# Fitting a minibinder to the strands of a Halosimplex protein

The starting design is a 75-residue minibinder that lays its first, fourth and fifth strands against a surface made mostly of target strands. The target is a Halosimplex protein, the winged helix-turn-helix transcription repressor HrcA DNA-binding domain-containing protein. All structures and binding changes described here are computed predictions, not experimental observations.

Target sequence: MSADSLDLYETQRRTLTVLVNEYQQRDSPVNSSVLAERMDRTPGTIRNKMPQLESLGLVEGVAGPTGGYEPTEKAFRVLDRDPDTDRESVTVAHGFERVDATVESVSFTNVNHPSDCRAWIEFQTALPSVDVGDPIAVGPTAQAGLVVAGEVHTTNDTGNRISIVVSGIEAPVTDE

Starting binder sequence: GLYYIKDVYGPFETYNEALKEAKELARELGAVRVSENEFKSKKGWLVKIWRVEDRKGKNTYFILIYRLENAEDQQ

Backbone model:
């Protein structure tokens, strides 16, 4: 799947993911205080992590009072998050709200299991608070036109990847 | 014809909550009720109430909005 398979330490990947999530919401440089708050760290700890990410070509510093850090195009490729993708948005119906989100991938595992089929969904952006156990529906997907519904099973700490225990899938239908 | 899903609403905890919202969505689309869980319009919209059951037997309801393939191209 990955066209750019640079291996990162887990903490580097987590930091980069939070930066990309926040950058996409703000469309501007993200300062160390914002990143620190999101990661429950100090701004100094965040700044100490940045030189290595910069040396890998994943982050650039931006000077000035509105400055901070920006992810590079390489960062999006390393995370499998193309900012200029031609992928369409899907609707995420959760928590009595509807949020449009761009999906990087959907995969199904354990599909022959009688009660534990999983859908793994990675989004380009962080979703609003999504909790384990919540009912959720995601879709429709662009070409196959699928909507997947079930209950949230796992979330990651950056909020852009979830798994669902699948309760139902709907697809295009004919009227006969 | 073939209907593609264009939107999803929910979750709703009860059928009656879903039905209330489905009626409003159907009115906006000019769709009339054709069965317990479905509304259709002459312009190719279908509104469907979709019941989903979890592993413990608890029901959750969603609303699916379908569009008939090529309905816009027939104008």
């Amino acid at each position: 799947m990955s066209a750019d398979s640079l291996d990162l330490y887990e903490t580097q990947r987590r930091t980069l993911t939070v930066l990309v999530n926040e950058y996409q919401q703000r469309d501007s440089p993200v300062n160390s205080s914002v990143l620190a708050e999101r990661m429950d760290r100090t701004p100094g700890t965040i700044r100490n992590k940045m030189p290595q990410l910069e040396s890998l070509g994943l982050v650039e510093g931006v000077a000035g009072p509105t400055g901070g850090y920006e992810p590079t195009e390489k960062a999006f490729r390393v995370l499998d998050r193309d900012p200029d993708t031609d992928r369409e948005s899907v609707t995420v119906a959760h928590g009595f709200e509807r949020v449009d989100a761009t999906v990087e991938s959907v995969s199904f595992t354990n599909v022959n299991h009688p009660s534990d089929c999983r859908a793994w969904i990675e989004f380009q952006t962080a979703l609003p608070s999504v909790d384990v156990g919540d009912p959720i529906a995601v879709g429709p997907t662009a070409q196959a036109g699928l909507v997947v519904a079930g209950e949230v099973h796992t979330t990651n700490d950056t909020g852009n990847r979830i798994s669902i225990v699948v309760s139902g899938i709907e697809a295009p239908v004919t009227d006969e | 014809g073939l209907y593609y899903i264009k939107d999803v609403y929910g979750p709703f905890e009860t059928y009656n909550e879903a039905l209330k919202e489905a009626k409003e969505l159907a009115r906006e689309l000019g769709a009339v009720r054709v069965s317990e869980n479905e509304f259709k319009s002459k312009k190719g919209w279908l509104v469907k109430i979709w019941r989903v059951e979890d592993r413990k037997g608890k029901n959750t309801y969603f609303i699916l909005i379908y569009r008939l393939e090529n309905a816009e191209d027939q104008q």

The binder's first strand pairs with the target backbone at V173 and D175. Binder residues I5, W50, V52, F62 and L64 cover a largely nonpolar patch around the target's A137, V147 and A149, while salt bridges reach the target's R98, E170 and D175. Each variant carries binder mutations made on the best design so far, called the baseline.

## The first strand and its neighbors

Is the I5L+K6M+Y9R+L64F variant predicted to bind more tightly or more loosely than the baseline? Far more loosely. In the baseline, binder I5 and L64 both rest against the target's V147 and E170, Y9 lies along target R98, and K6 grazes target P140. The variant cannot be placed reliably, so its contacts are unknown. Crowding near V147 or repulsion from R98 is plausible, but no single mutation can be blamed.

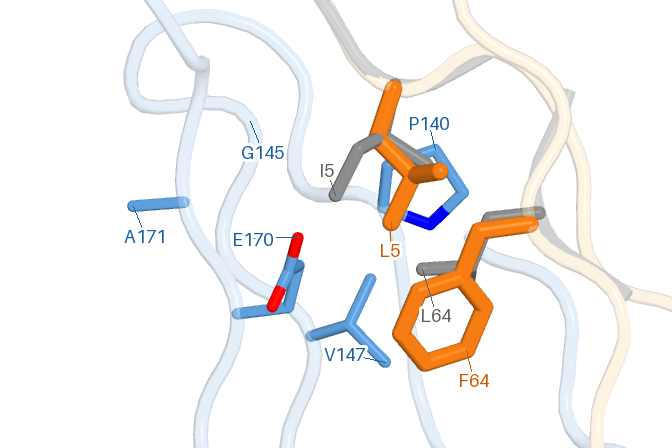
I5L and L64F, with old side chains in gray, new ones in orange, and target P140, G145, V147, E170 and A171 in blue. The close-ups each come from a single predicted structure, whose polar contacts are dashed; some don't hold up in repeat predictions, and the text doesn't count them.

Does D7Q weaken or strengthen predicted binding? Neither; it holds steady, and the baseline stays. Binder D7 forms a hydrogen bond with target T91 and a salt bridge with target R98. Neutral glutamine trades these for a hydrogen bond to R98, which suggests that this first-strand position can do without a negative charge.

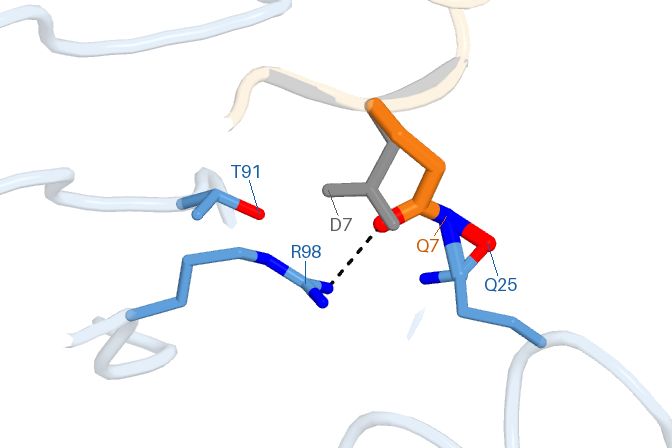
D7Q near target Q25, T91 and R98, with the old binder laid onto the new pose.

Might the G1Y+I5M+P11N+K40D variant be expected to bind more poorly? Yes, much poorer binding is expected. Binder Y1 keeps the backbone pairing with target D175, M5 exchanges target A171 for G145, and N11 leaves target H94 for a hydrogen bond to the G95 backbone. On the third strand, K40D removes the salt bridge to D175, and binder W50 also loses its hydrogen bond to target E170. New contacts with target F96 apparently cannot compensate, though each mutation's share is unclear.

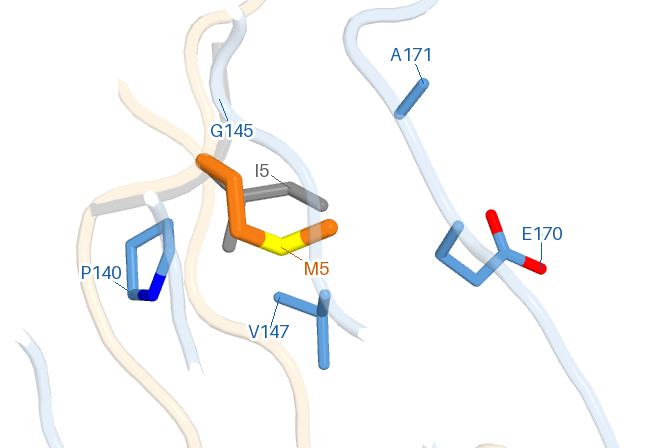
I5M among target P140, G145, V147, E170 and A171.

Does the modelled P11M variant bind more tightly or more loosely than the baseline? More loosely. Binder P11, in the loop after the first strand, nestles against the target's H94 and P135. Methionine keeps P135 but touches G95 in place of H94. Proline's compact ring may fit this spot better, and its rigidity may help shape the loop.

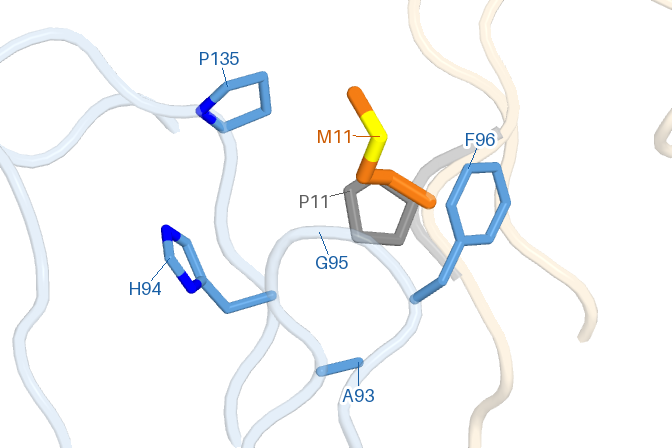
P11M beside target A93, H94, G95, F96 and P135.

## The central patch and its borders

Does L64K weaken or strengthen binding in the prediction? It weakens it greatly. Binder L64, on the fifth strand, sits against the target's V147 and E170, and with lysine there no dependable bound arrangement emerges. Although lysine could in principle pair with E170, the likely problem is the cost of burying a charge beside V147.

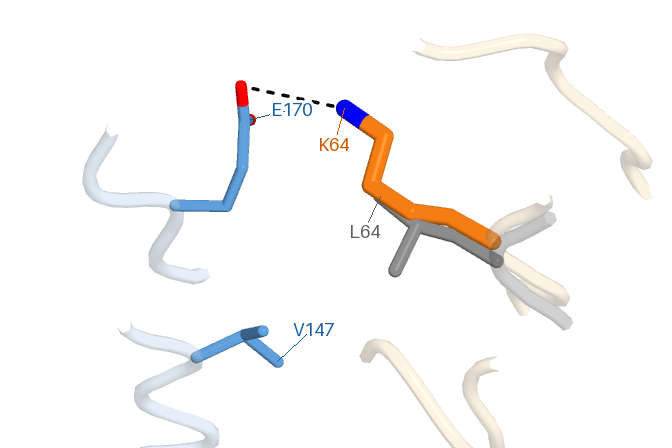
L64K with target V147 and E170.

Might the Y4F variant be expected to bind more poorly? No; predicted binding is similar, and the baseline keeps Y4. Either ring at this first-strand position leans on target P172, so the hydroxyl seems dispensable. Elsewhere, binder E53 gains a hydrogen bond to target S167, while binder G1 loses one to target D175.

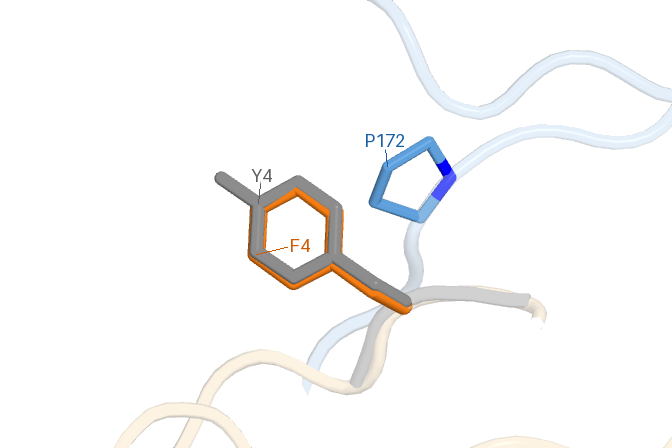
Y4F beside target P172.

Is the K6I variant predicted to hold the target more tightly or more loosely than the baseline? More tightly, and it becomes the new baseline. Lysine and isoleucine both only brush target P140, so the contacts do not explain the gain. One possibility is that isoleucine, a beta-branched residue that favors strands, steadies the binder's first strand.

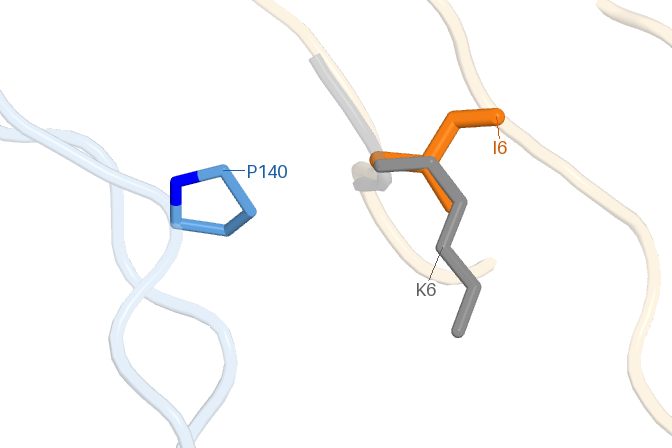
K6I near target P140.

Does D54M weaken or strengthen computed binding? It strengthens it, and M54 joins I6 in the baseline. On the binder's fourth strand, D54 holds a negative charge close to the target's negative E151. Methionine instead lies against the target's P135, G150 and E151. The gain probably reflects relief from repulsion, added packing, or both.

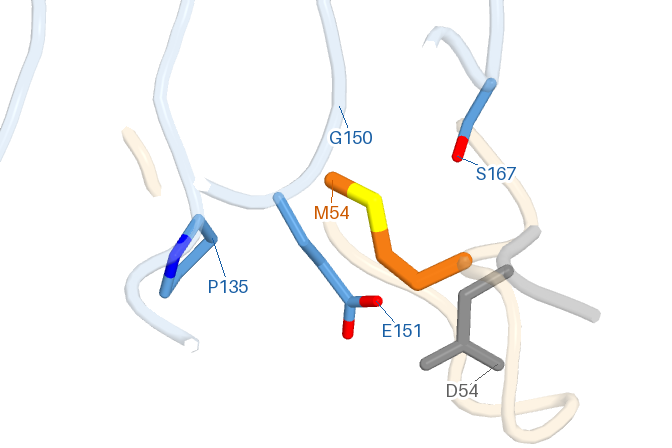
D54M with target P135, G150, E151 and S167.

Might the Y3N variant be expected to bind more poorly? Yes, far poorer binding is predicted. Asparagine preserves the first strand's backbone pairing with target V173 and touches that residue, but the tyrosine's contact with target D175 disappears. Binder K40 also loses its salt bridge to D175, and binder Y66 its contact with V173. The large ring appears to organize this end of the interface.

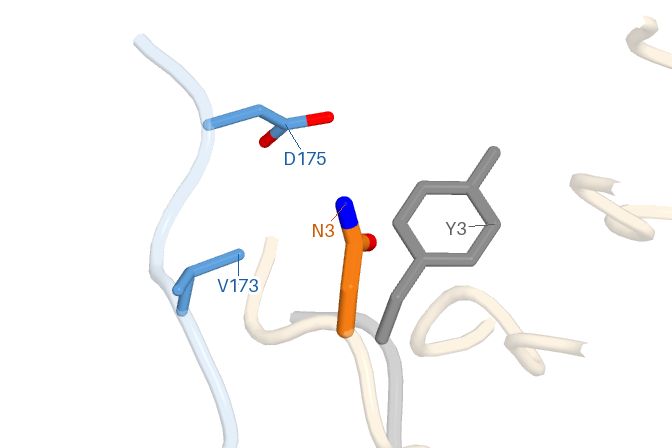
Y3N alongside target V173 and D175.

## The binder's sheet, helix and loops

Is the T14S+E17M+T60Y+Y61W variant predicted to bind more tightly or more loosely than the baseline? More tightly, so all four mutations are carried forward. In the binder's helix, M17 reaches target F96, where E17 has no lasting contact. On the fifth strand, Y60 settles onto target P135, which threonine only skims. Binder positions 14 and 61 make no steady contact before or after, and W50 loses touch with target V147. The new nonpolar contacts may explain the gain, but neither is tested alone.

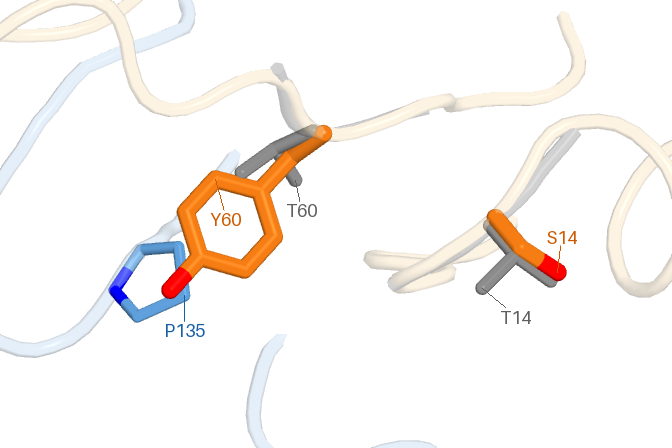
T60Y and T14S, shown with target P135.

Does D7T+K48R+E53S+F62W weaken or strengthen predicted binding? Neither; it stays about level, and the baseline is unchanged. Binder T7 replaces the salt bridge to target R98 with hydrogen bonds to T91 and R98. On the fourth strand, R48 keeps the salt bridge to target E170, and position 53 still hardly meets target S167. Binder W62 adds target P135 to the phenylalanine's contacts, while Y66 loses its hydrogen bond to E170. These changes may each be mild, or they may cancel.

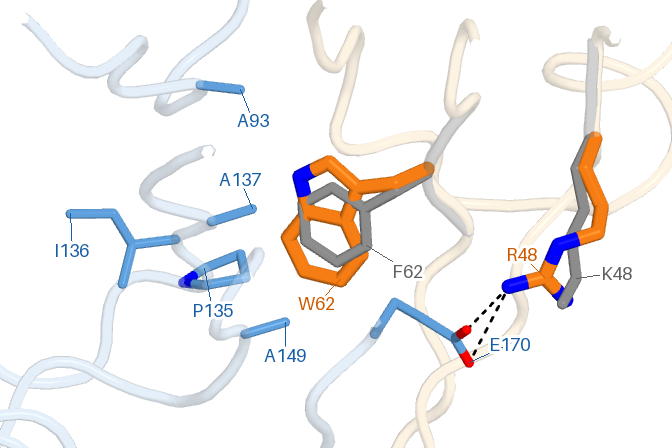
F62W and K48R with target A93, P135, I136, A137, A149 and E170.

Might the L2V+I5W+V8E+F62L variant be expected to bind more poorly? Yes, the prediction is much poorer, and it yields no trustworthy placement. All four original residues make close contacts: binder L2 with target P172 and V173, I5 and V8 around target V147, and F62 with target I136, A137 and A149. Shrinking two of them while adding bulk and charge near V147 plausibly spoils the fit.

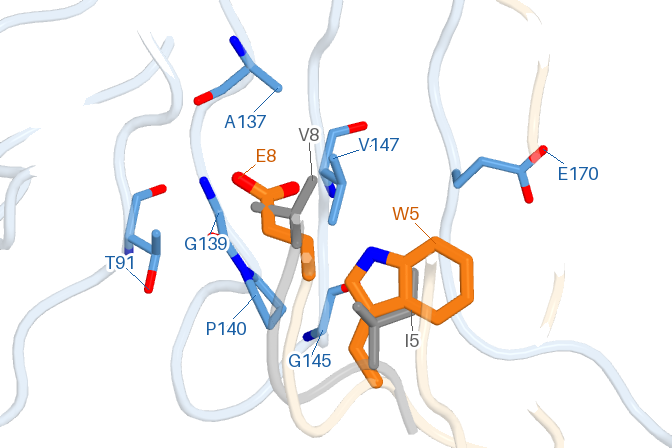
V8E and I5W with target T91, A137, G139, P140, G145, V147 and E170.

Does the modelled Y3N+P11E+E53F+R55K variant bind more tightly or more loosely than the baseline? Far more loosely. As with Y3N alone, binder positions 3 and 40 lose target D175. Binder E11 gives up target H94 and bonds to the G95 backbone, while F53 remains at the fringe of target S167. On the fourth strand, K55 keeps target V165 and adds S115, but lacks the arginine's salt bridge to target E151. Given its effect alone, Y3N could account for the drop, so little can be said about the others.

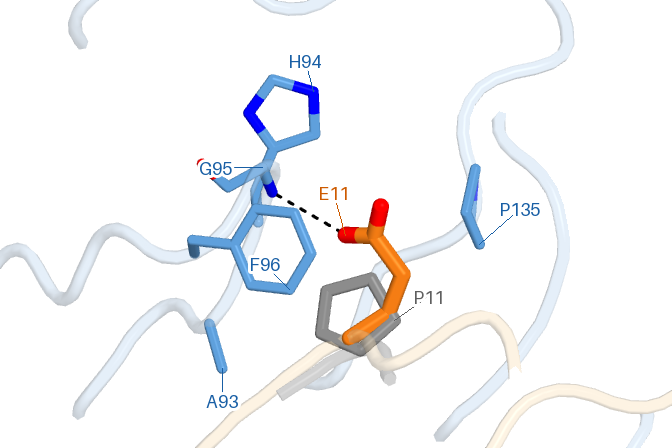
P11E beside target A93, H94, G95, F96 and P135.

Does G10K+F12K+E53A+R55K weaken or strengthen computed binding? It weakens it sharply. In the binder's loop, K10 rests on target F96, which glycine only grazes, and K12 loses the phenylalanine's light touch on that residue. Binder A53 stays marginal to target S167, K55 forfeits the salt bridge to target E151, and V8 parts from target V147. A disturbed loop and the missing charge pair are both plausible causes.

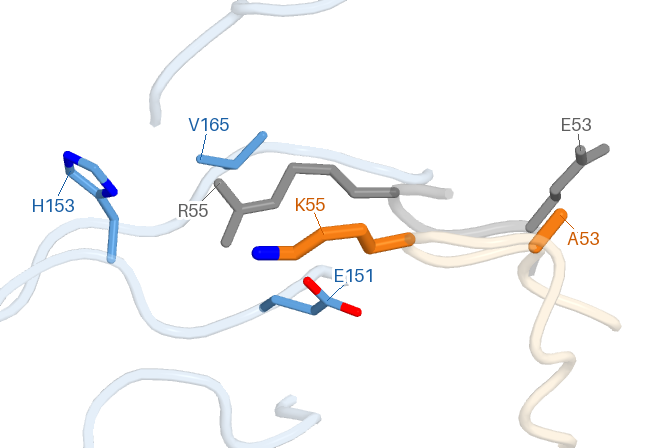
R55K and E53A with target E151, H153 and V165.

Might the P11R variant be expected to bind more poorly? Yes, poorer binding is expected. Arginine stays against target P135 and adds a hydrogen bond to its backbone, but leaves target H94. Some packing is gained elsewhere, yet binder V8 loses its hydrogen bond to target R98, and F62 its contact with target A149. As with methionine, a longer, flexible side chain seems a poor substitute for the proline ring.

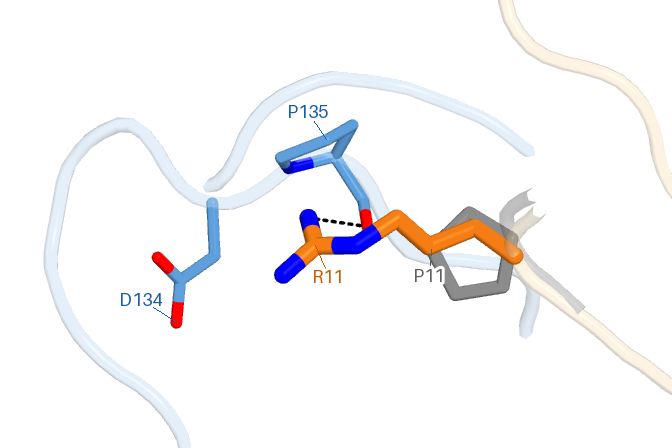
P11R near target D134 and P135, with the old binder laid onto the new pose.

Is the L2M+V8E+E53Q+F62Y variant predicted to bind more tightly or more loosely than the baseline? Much more loosely. Binder M2 adds a contact with target T174, and Q53 still scarcely reaches target S167. Binder E8 keeps target T91 and R98 but loses A93 and V147. Binder Y62 exchanges target A149 for A93 and bonds to the I136 backbone, while L64 comes away from V147. Polar groups on this nonpolar patch are a likely cause, although neither V8E nor F62Y is tested alone.

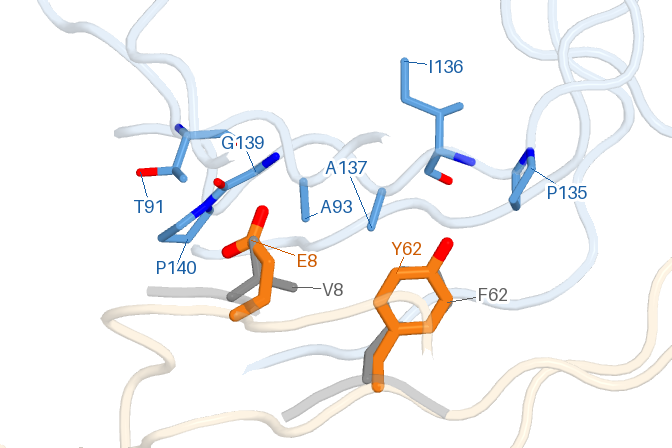
V8E and F62Y with target T91, A93, P135, I136, A137, G139 and P140.

## The whole interface

The best design carries K6I+T14S+E17M+D54M+T60Y+Y61W. It is predicted to bind far better than the starting design, and its interface is modelled with confidence.

Final binder sequence: GLYYIIDVYGPFESYNMALKEAKELARELGAVRVSENEFKSKKGWLVKIWRVEMRKGKNYWFILIYRLENAEDQQ

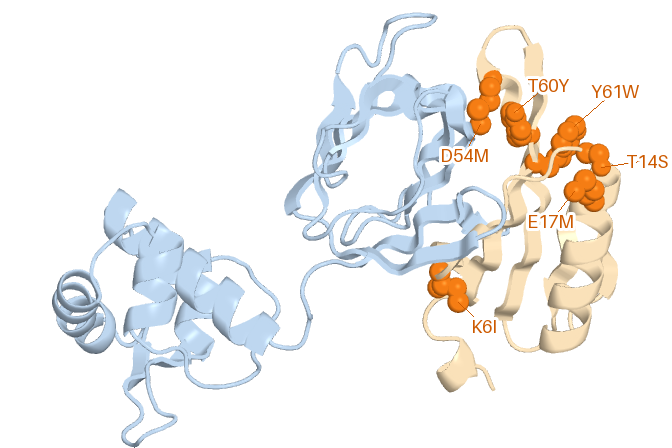
The final complex, with the target in pale blue, the binder in pale orange, and side chains that differ from the start as orange spheres.

What does this target want from a binder? The predictions favor a first strand paired with target V173 and D175, with a large ring such as tyrosine at binder position 3 and proline at 11. They favor nonpolar cover over target A137, V147 and A149, supplied by binder I5, V8, W50, V52, F62 and L64, though only L64 is tested alone. Around that core, the best design keeps positive side chains at 40, 48 and 55, facing target D175, E170 and E151 respectively.

Predicted gains come from isoleucine at binder position 6, uncharged methionine at 54, and a set of mutations that brings M17 onto target F96 and Y60 onto target P135. Binder position 4 tolerates phenylalanine, and position 7 a neutral polar side chain. The predictions argue against putting charge into the nonpolar core, placing an acid beside target E151, or giving up the rings of binder Y3 and P11.